Antibody Fv variants against a yippee-like protein

The target was a yippee-like protein from flowering plants (Mesangiospermae). Its site consisted largely of a loop carrying acidic, aliphatic and basic side chains, together with parts of nearby strands and helices.

Target sequence: MGRLFLINLEGDFYSCKHCRTHFALEDDVISRSFICRHGMAHLFDKVVNVTFGEKEERMMLSGLKTVVDIFCVACGSILGWRYEVVHEQNQKYKEGKFILEMFKVLGPADNLFLAVQEALAAGSDADD

Starting Fv: VH: EVQLVESGGGLVQPGGSLRLSCAASGFTFGLAEMNWVRQAPGKGLEWVGQIENVMNDFTTHYAESVKGRFTISRDDSKNSLYLQMNSLKTEDTAVYYCARANASNDSIKYWGQGTTVTVSS VL: DIVMTQTPLSLSVTPGQPASISCKSSQSILDLLGLLFLNWVLQKPGQSPQRLIYEVYKLASGVPDRFSGSGSGTDFTLKISRVEAEDVGVYYCMQSLVPYTFGQGTKLEIK

Here is the predicted structure of the unmutated complex.
């Protein structure tokens, strides 16, 4: 089969705005206090269903970091990055952790609303 | 699945001490922001205090009613939250809940079942 | 400390009828990004508290859509469009700026 193998998250999750691919659980948010050029971002402990770009050094407000961009495995949308190397000792907790830009994703409330709308459309029964 | 299990409640006399524990599972405890909330018999909910995660150096905050008497601590190697209660008063009689705030919005998403503390002579 | 004042403190509702609970904060609970720190918590008889609504209007998972939240600034409202027997319990508003504070609670009963 030529199908993508996608992990399906259960619970409160973040997903792709374009293709609804699941990325991360709300419970795995470490911090919402990140600001990127396009708005708010969240730091996540775990993210699934992404591919990785090349390692790049980037000068961020908090100092020089080595990161890889992360992309939706299904549609290729750029989503944020994973921290690969963090030099500041008080920031080492970021290593291996993920940034998702909130502008790029649907949150748990969005996904809940959409699931209800889809269930109503599928279960609409005027003639059953 | 996230679980929070409190223990250590009991009967203690005024002026005494007691230490509560909360065993956590189903999430990365060391990065979580943890709270204690209490409820006196027949009364409403009252926030007791909070311990922040590593990003804020595990800083603690307390309600004025318990400041100086209660100490919140954590042991991330044991996935455990603690509440040390000293100089207990009858007013501290309550069910004590361990609670995890959700980092994305600061709401309390998970509550334990509570442990009962009775301060009585 | 931010004081949260709920009205009414007790509410008796015929099944199928609507219910409305008011919560007023002593000062604004918005952050600079417009995020809202107003939450609703339900405690059913004999149970631990549970999250009902967060960020003023967002339903927690598993909460029926007959619940809704609204408001801004200092004035907030929880509504139940049709009360059911399972809705019995005490409803608390809570603001989540440290120090967290709760309203007094509103006991909902079926008459």
């Amino acid at each position: 089969m030529g199908r993508l193998f996608l992990i399906n998250l259960e619970g409160d999750f973040y997903s792709c705005k374009h293709c609804r691919t699941h990325f991360a659980l709300e419970d795995d948010v470490i911090s919402r206090s990140f600001i990127c050029r396009h708005g708010m971002a969240h730091l996540f402990d775990k993210v699934v269903n992404v591919t990785f770009g090349e390692k790049e050094e980037r000068m961020m407000l908090s100092g020089l970091k080595t990161v890889v961009d992360i992309f939706c495995v299904a549609c290729g949308s750029i989503l944020g990055w994973r921290y690969e190397v963090v030099h500041e000792q008080n920031q080492k907790y970021k290593e291996g952790k993920f940034i998702l830009e909130m502008f790029k994703v649907l949150g748990p409330a969005d996904n809940l609303f959409l699931a209800v709308q889809e269930a109503l459309a599928a279960g609409s029964d005027a003639d059953d | 699945e996230v679980q929070l299990v409190e223990s250590g409640g009991g009967l203690v006399q005024p002026g005494g001490s007691l230490r509560l524990s909360c065993a956590a599972s189903g999430f990365t405890f060391g990065l979580a922001e943890m709270n204690w909330v209490r409820q006196a018999p027949g009364k409403g909910l009252e926030w007791v205090g909070q311990i922040e995660n590593v990003m804020n150096d595990f800083t603690t905050h307390y309600a004025e009613s318990v400041k100086g008497r209660f100490t919140i601590s954590r042991d991330d190697s044991k996935n455990s939250l603690y509440l040390q209660m000293n100089s207990l008063k009858t007013e501290d009689t309550a069910v004590y809940y361990c609670a995890r705030a959700n980092a994305s919005n600061d709401s309390i998403k998970y509550w334990g079942q509570g442990t009962t503390v009775t301060v009585s002579s | 400390d931010i004081v949260m004042t709920q009205t009414p403190l007790s509410l008796s509702v015929t099944p199928g009828q609507p219910a409305s609970i008011s919560c007023k904060s002593s000062q604004s609970i918005l952050d600079l990004l417009g995020l809202l720190f107003l939450n609703w918590v339900l405690q059913k008889p004999g149970q631990s508290p549970q999250r009902l609504i967060y960020e003023v209007y967002k339903l927690a998972s598993g909460v029926p859509d007959r619940f809704s939240g609204s408001g801004s600034g200092t004035d907030f409202t929880l509504k139940i469009s049709r009360v059911e027997a399972e809705d019995v319990g005490v409803y608390y508003c809570m603001q989540s700026l440290v120090p967290y504070t709760f309203g007094q609670g509103t006991k909902l009963e079926i008459k």

All structures and outcomes here were computed, and none came from a binding experiment. Antibody residues carry H: or L: for the heavy or light chain and are numbered sequentially along each chain; residues without a prefix belong to the target. Each mutant was made from, and compared with, the best design up to that point, called the reference.

1. H:Tyr110→Lys replaced a CDR-H3 tyrosine that lay against Asp27 and hydrogen-bonded to it. The result was a large predicted loss, and the starting design remained the reference. The mutant could not be placed reliably on the target, so its contacts were unknown. Although lysine can pair with aspartate, a flexible charged chain was probably a poor substitute for the ring's broad packing surface.

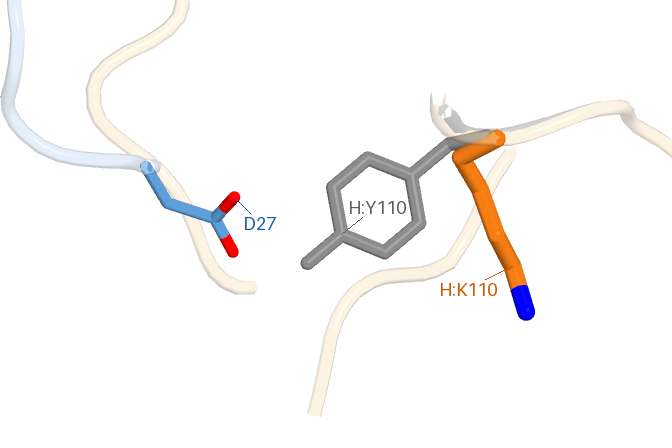
H:Tyr110→Lys beside Asp27, with the old side chain in gray, the new one in orange and the target in blue. The close-ups each come from a single predicted structure, whose polar contacts are dashed; the description keeps to bonds found in a majority of the models.

2. L:Ser61→Tyr put a large aromatic residue in CDR-L2, where serine had only grazed Asp12 and Leu112. The prediction was essentially unchanged, and serine was kept. The tyrosine rested against Gly11, which suggested that this peripheral position had room for a ring but little to offer it.

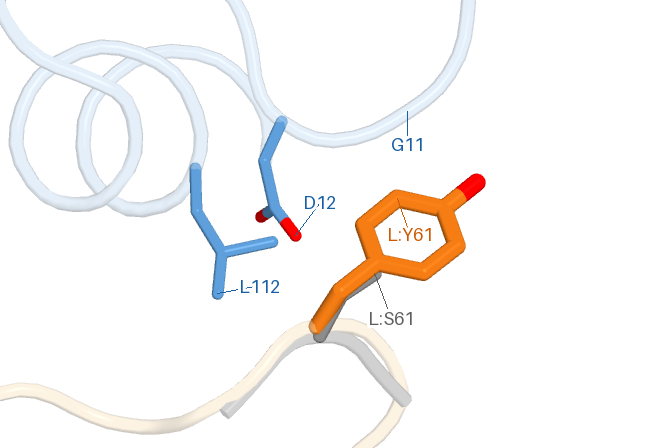
L:Ser61→Tyr with target residues Gly11, Asp12 and Leu112.

3. H:Lys109→Tyr removed a CDR-H3 charge that formed salt bridges with Asp12, Glu26 and Asp27. A large predicted loss followed, so the lysine stayed. No dependable model of the complex emerged. The likely cause was that a neutral ring could not balance this cluster of carboxylates as the lysine's ammonium group had.

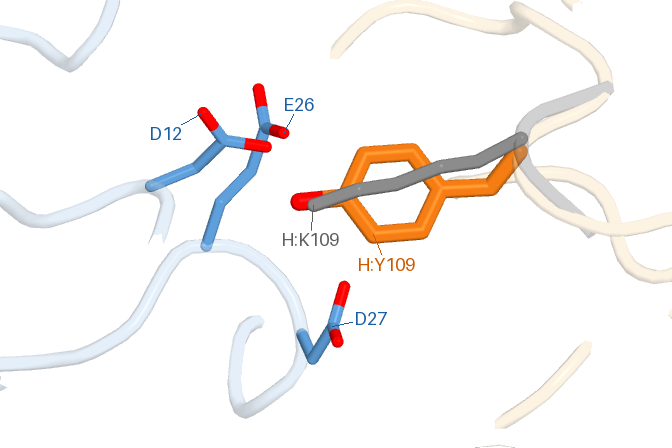
H:Lys109→Tyr shown with Asp12, Glu26 and Asp27 of the target.

4. H:Asn102→Leu exchanged a CDR-H3 amide, which touched Glu26 and hydrogen-bonded to it, for a nonpolar side chain of similar size. This gave a predicted gain and became the reference. Leucine still packed against Glu26, without the hydrogen bond. Nearby, the backbone of H:Ala103 gained a hydrogen bond to Arg32 and H:Ser104 settled against Glu26, while H:Lys109 and the framework residue L:Arg51 lost their salt bridges to Glu26. Leucine may have seated the loop in a way that outweighed the lost polar contacts.

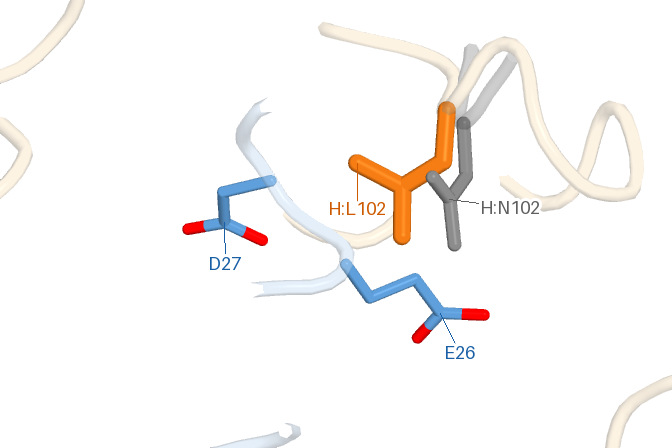
H:Asn102→Leu next to target residues Glu26 and Asp27.

5. H:Lys109→Asn placed a short, neutral amide where the lysine now bridged to Asp12 and Asp27. The mutant was set aside with a large predicted loss. Its position on the target was too uncertain for contacts to be assigned. Together with the tyrosine mutant, it implied that hydrogen-bonding ability was not enough here, and that positive charge on a long side chain mattered.

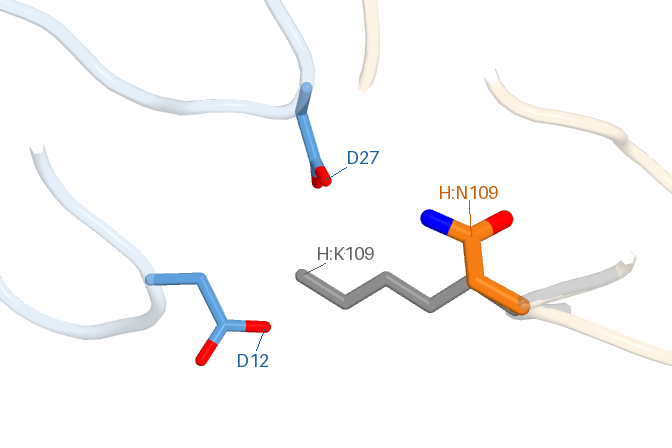
H:Lys109→Asn with the target's Asp12 and Asp27.

6. H:Ser104→Lys lengthened a CDR-H3 residue that hydrogen-bonded to Glu26 and sat against both Glu26 and Val29. It produced a predicted loss, leaving the reference as it was. Lysine kept that packing and reached His42, but the serine's hydrogen bond disappeared, as did the one from H:Asn105 to Glu26. The small hydroxyl apparently suited the local geometry better than a long cation, which formed no salt bridge.

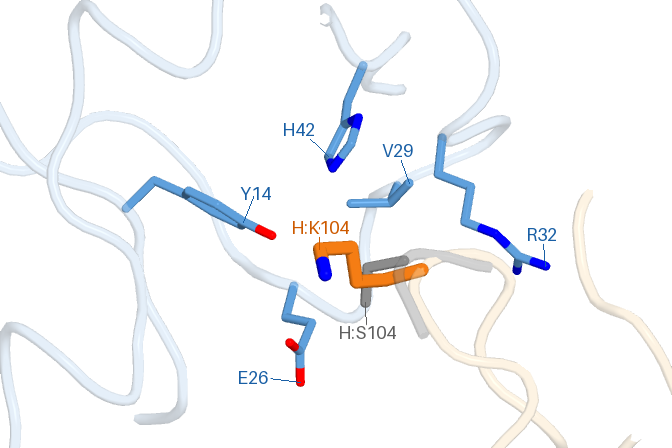
H:Ser104→Lys among target residues Tyr14, Glu26, Val29, Arg32 and His42.

7. H:Leu102→Arg introduced a positive charge at the CDR-H3 position that packed against Glu26. The predicted loss was large, and leucine was retained. The modelling gave no trustworthy arrangement of the complex. Since both asparagine and leucine had been accommodated, arginine may have been too long, or its charge may have been unfavorable near Arg32.

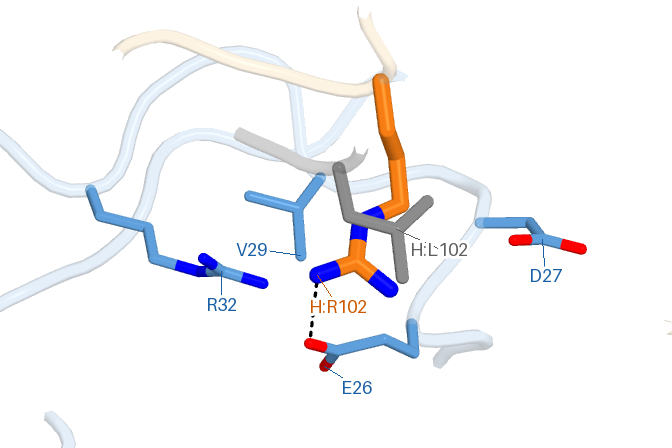
H:Leu102→Arg with Glu26, Asp27, Val29 and Arg32 of the target.

8. H:Met55→Val shortened a CDR-H2 side chain that, in the reference, contacted Ser31, Phe34 and Tyr93. A predicted gain made this mutant the new reference. Valine kept the contacts with Ser31 and Tyr93 and gave up Phe34, so the contacts alone did not explain the improvement. One possibility was that a compact, branched residue lost less conformational freedom on packing than methionine did.

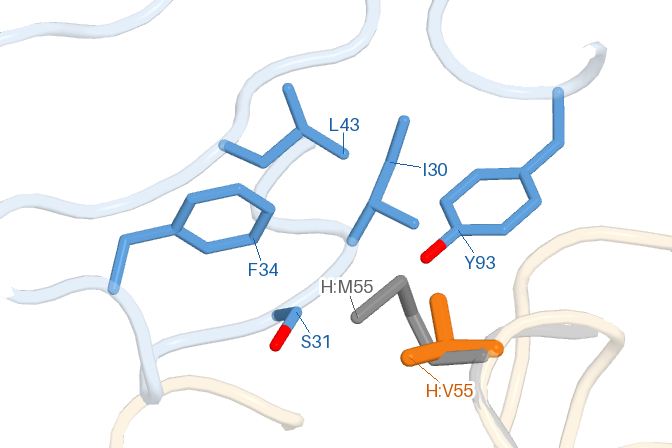
H:Met55→Val near target residues Ile30, Ser31, Phe34, Leu43 and Tyr93.

9. H:Ala103→Gly deleted the methyl group of a CDR-H3 residue that nestled against Val29 and Ile30 and hydrogen-bonded through its backbone to Arg32. This caused a large predicted loss, and alanine stayed. No convincing placement was found for the mutant. Glycine probably both removed a close hydrophobic fit and loosened the backbone presented to Arg32.

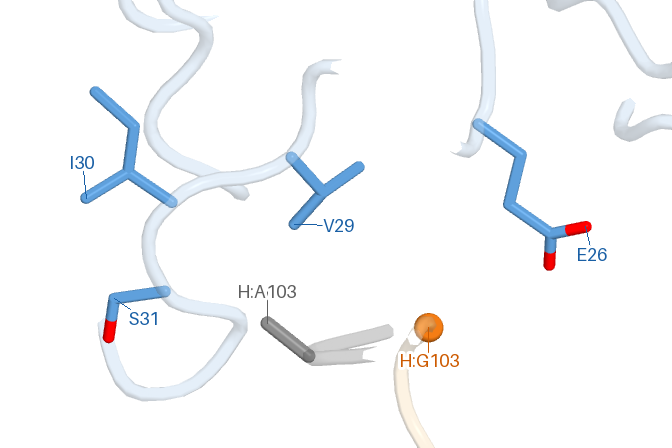
H:Ala103→Gly alongside the target's Glu26, Val29, Ile30 and Ser31.

10. L:Phe37→Leu replaced a CDR-L1 ring that leaned on Arg32 with a smaller aliphatic group. The change was carried forward as a predicted gain. Leucine itself hardly reached Arg32, but L:Leu33 now packed against Arg32 and Ile35. Removing the ring may have let that part of the light-chain loop fit more closely to the target.

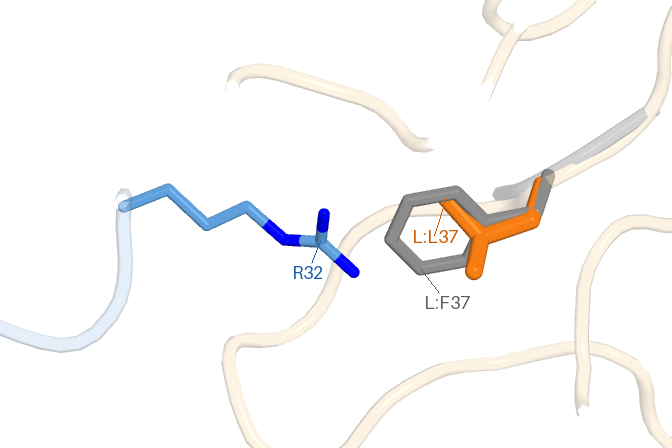
L:Phe37→Leu beside target residue Arg32.

11. H:Asn105→Trp put a bulky indole in place of a CDR-H3 amide that hydrogen-bonded to Glu26. The outcome was a large predicted loss, and the reference stood. Tryptophan made only glancing contact with Glu26 and Arg32. H:Ala103 came away from Ile30 and L:Leu33 from Arg32, although L:Arg51 regained its salt bridge with Glu26. The ring seemed to disturb neighboring packing as well as costing the hydrogen bond.

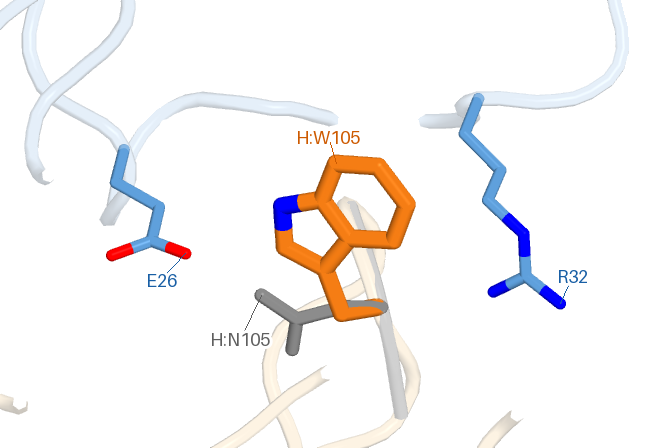
H:Asn105→Trp with Glu26 and Arg32 of the target.

12. H:Tyr110→Asn substituted a small polar residue for the CDR-H3 ring that packed against Asp27 and hydrogen-bonded to it. Tyrosine was kept, as the mutant showed a predicted loss. Asparagine made no consistent contact with the target, and a new salt bridge from H:Arg100 to Asp27 evidently did not compensate. With the lysine mutant, this suggested that the position needed tyrosine's combination of reach, flat surface and hydroxyl group.

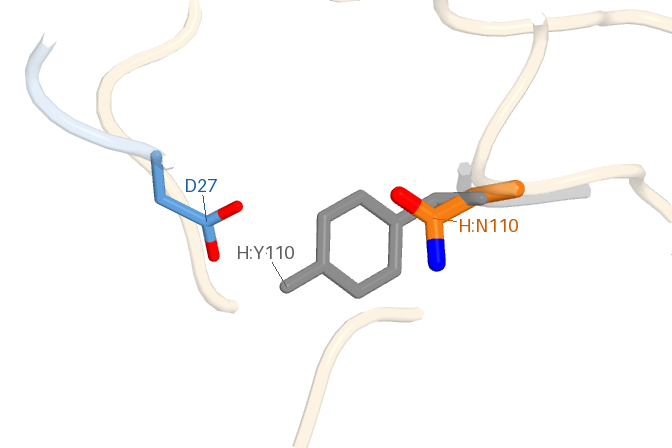
H:Tyr110→Asn shown with the target's Asp27.

13. L:Leu33→Asn made a CDR-L1 residue polar where it had contacted Arg32, Ile35 and Met40. Neither a gain nor a loss was predicted, and leucine remained. Asparagine kept only the contact with Met40. The leucine's packing on Arg32 and Ile35 therefore appeared dispensable, which cast doubt on it as the whole explanation for the predicted gain from L:Phe37→Leu.

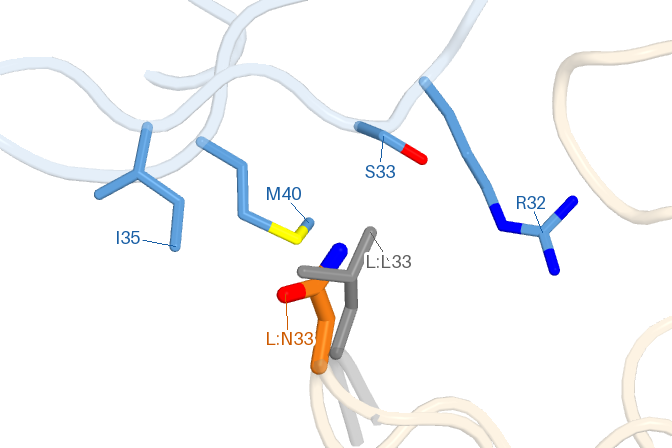
L:Leu33→Asn among target residues Arg32, Ser33, Ile35 and Met40.

14. H:Val54→Ile added a carbon to a CDR-H2 side chain resting on Tyr93. The mutant came out about level with the reference in the prediction and was not adopted. Isoleucine touched the same tyrosine and found no new partner, so either branched residue seemed adequate.

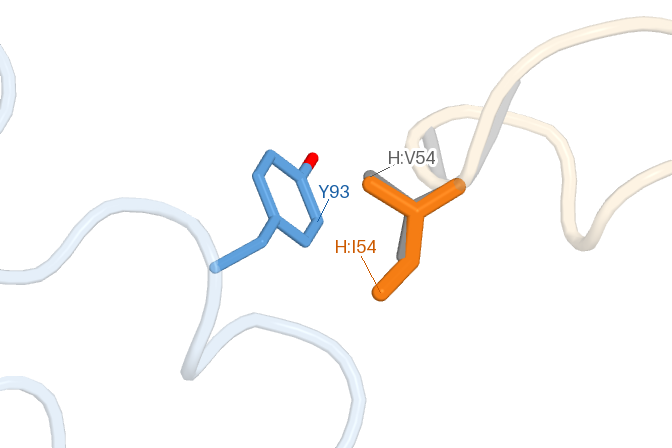
H:Val54→Ile next to target residue Tyr93.

The best design of the series combined H:Asn102→Leu, H:Met55→Val and L:Phe37→Leu. It showed a large predicted gain over the start, and its interface was modelled with confidence.

Final Fv: VH: EVQLVESGGGLVQPGGSLRLSCAASGFTFGLAEMNWVRQAPGKGLEWVGQIENVVNDFTTHYAESVKGRFTISRDDSKNSLYLQMNSLKTEDTAVYYCARALASNDSIKYWGQGTTVTVSS VL: DIVMTQTPLSLSVTPGQPASISCKSSQSILDLLGLLLLNWVLQKPGQSPQRLIYEVYKLASGVPDRFSGSGSGTDFTLKISRVEAEDVGVYYCMQSLVPYTFGQGTKLEIK

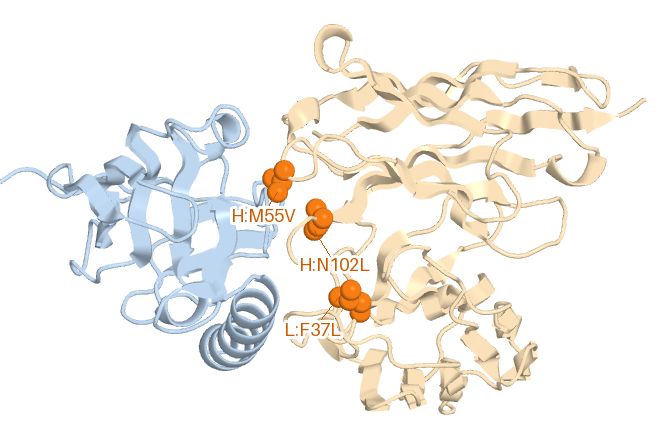
The whole final complex, with the target in pale blue, the Fv in pale orange and the side chains that differ from the start as orange spheres.

Overall, the predictions favored an interface carried by CDR-H3 along the target loop from Glu26 to Arg32. The acidic residues were best met by a long cation at H:Lys109 for Asp12 and Asp27, a hydrogen-bonding ring at H:Tyr110 for Asp27, and small polar side chains at H:Ser104 and H:Asn105 for Glu26. Nonpolar packing was preferred at H:Leu102, against Glu26, and at H:Ala103, against Val29 and Ile30. In the final model H:Asp106 and L:Asp31 formed salt bridges with Arg32, though neither was varied.

Around this core, the predictions favored smaller aliphatic residues at H:Val55 and L:Leu37 and were indifferent to the changes tried at H:Val54, L:Leu33 and L:Ser61. They argued against neutralizing H:Lys109, shrinking H:Ala103 or H:Tyr110, and putting a bulky ring in place of H:Asn105. They also disfavored adding positive charge simply because a carboxylate was near: lysine or arginine in place of H:Leu102, H:Ser104 or H:Tyr110 gave a predicted loss in each case tried.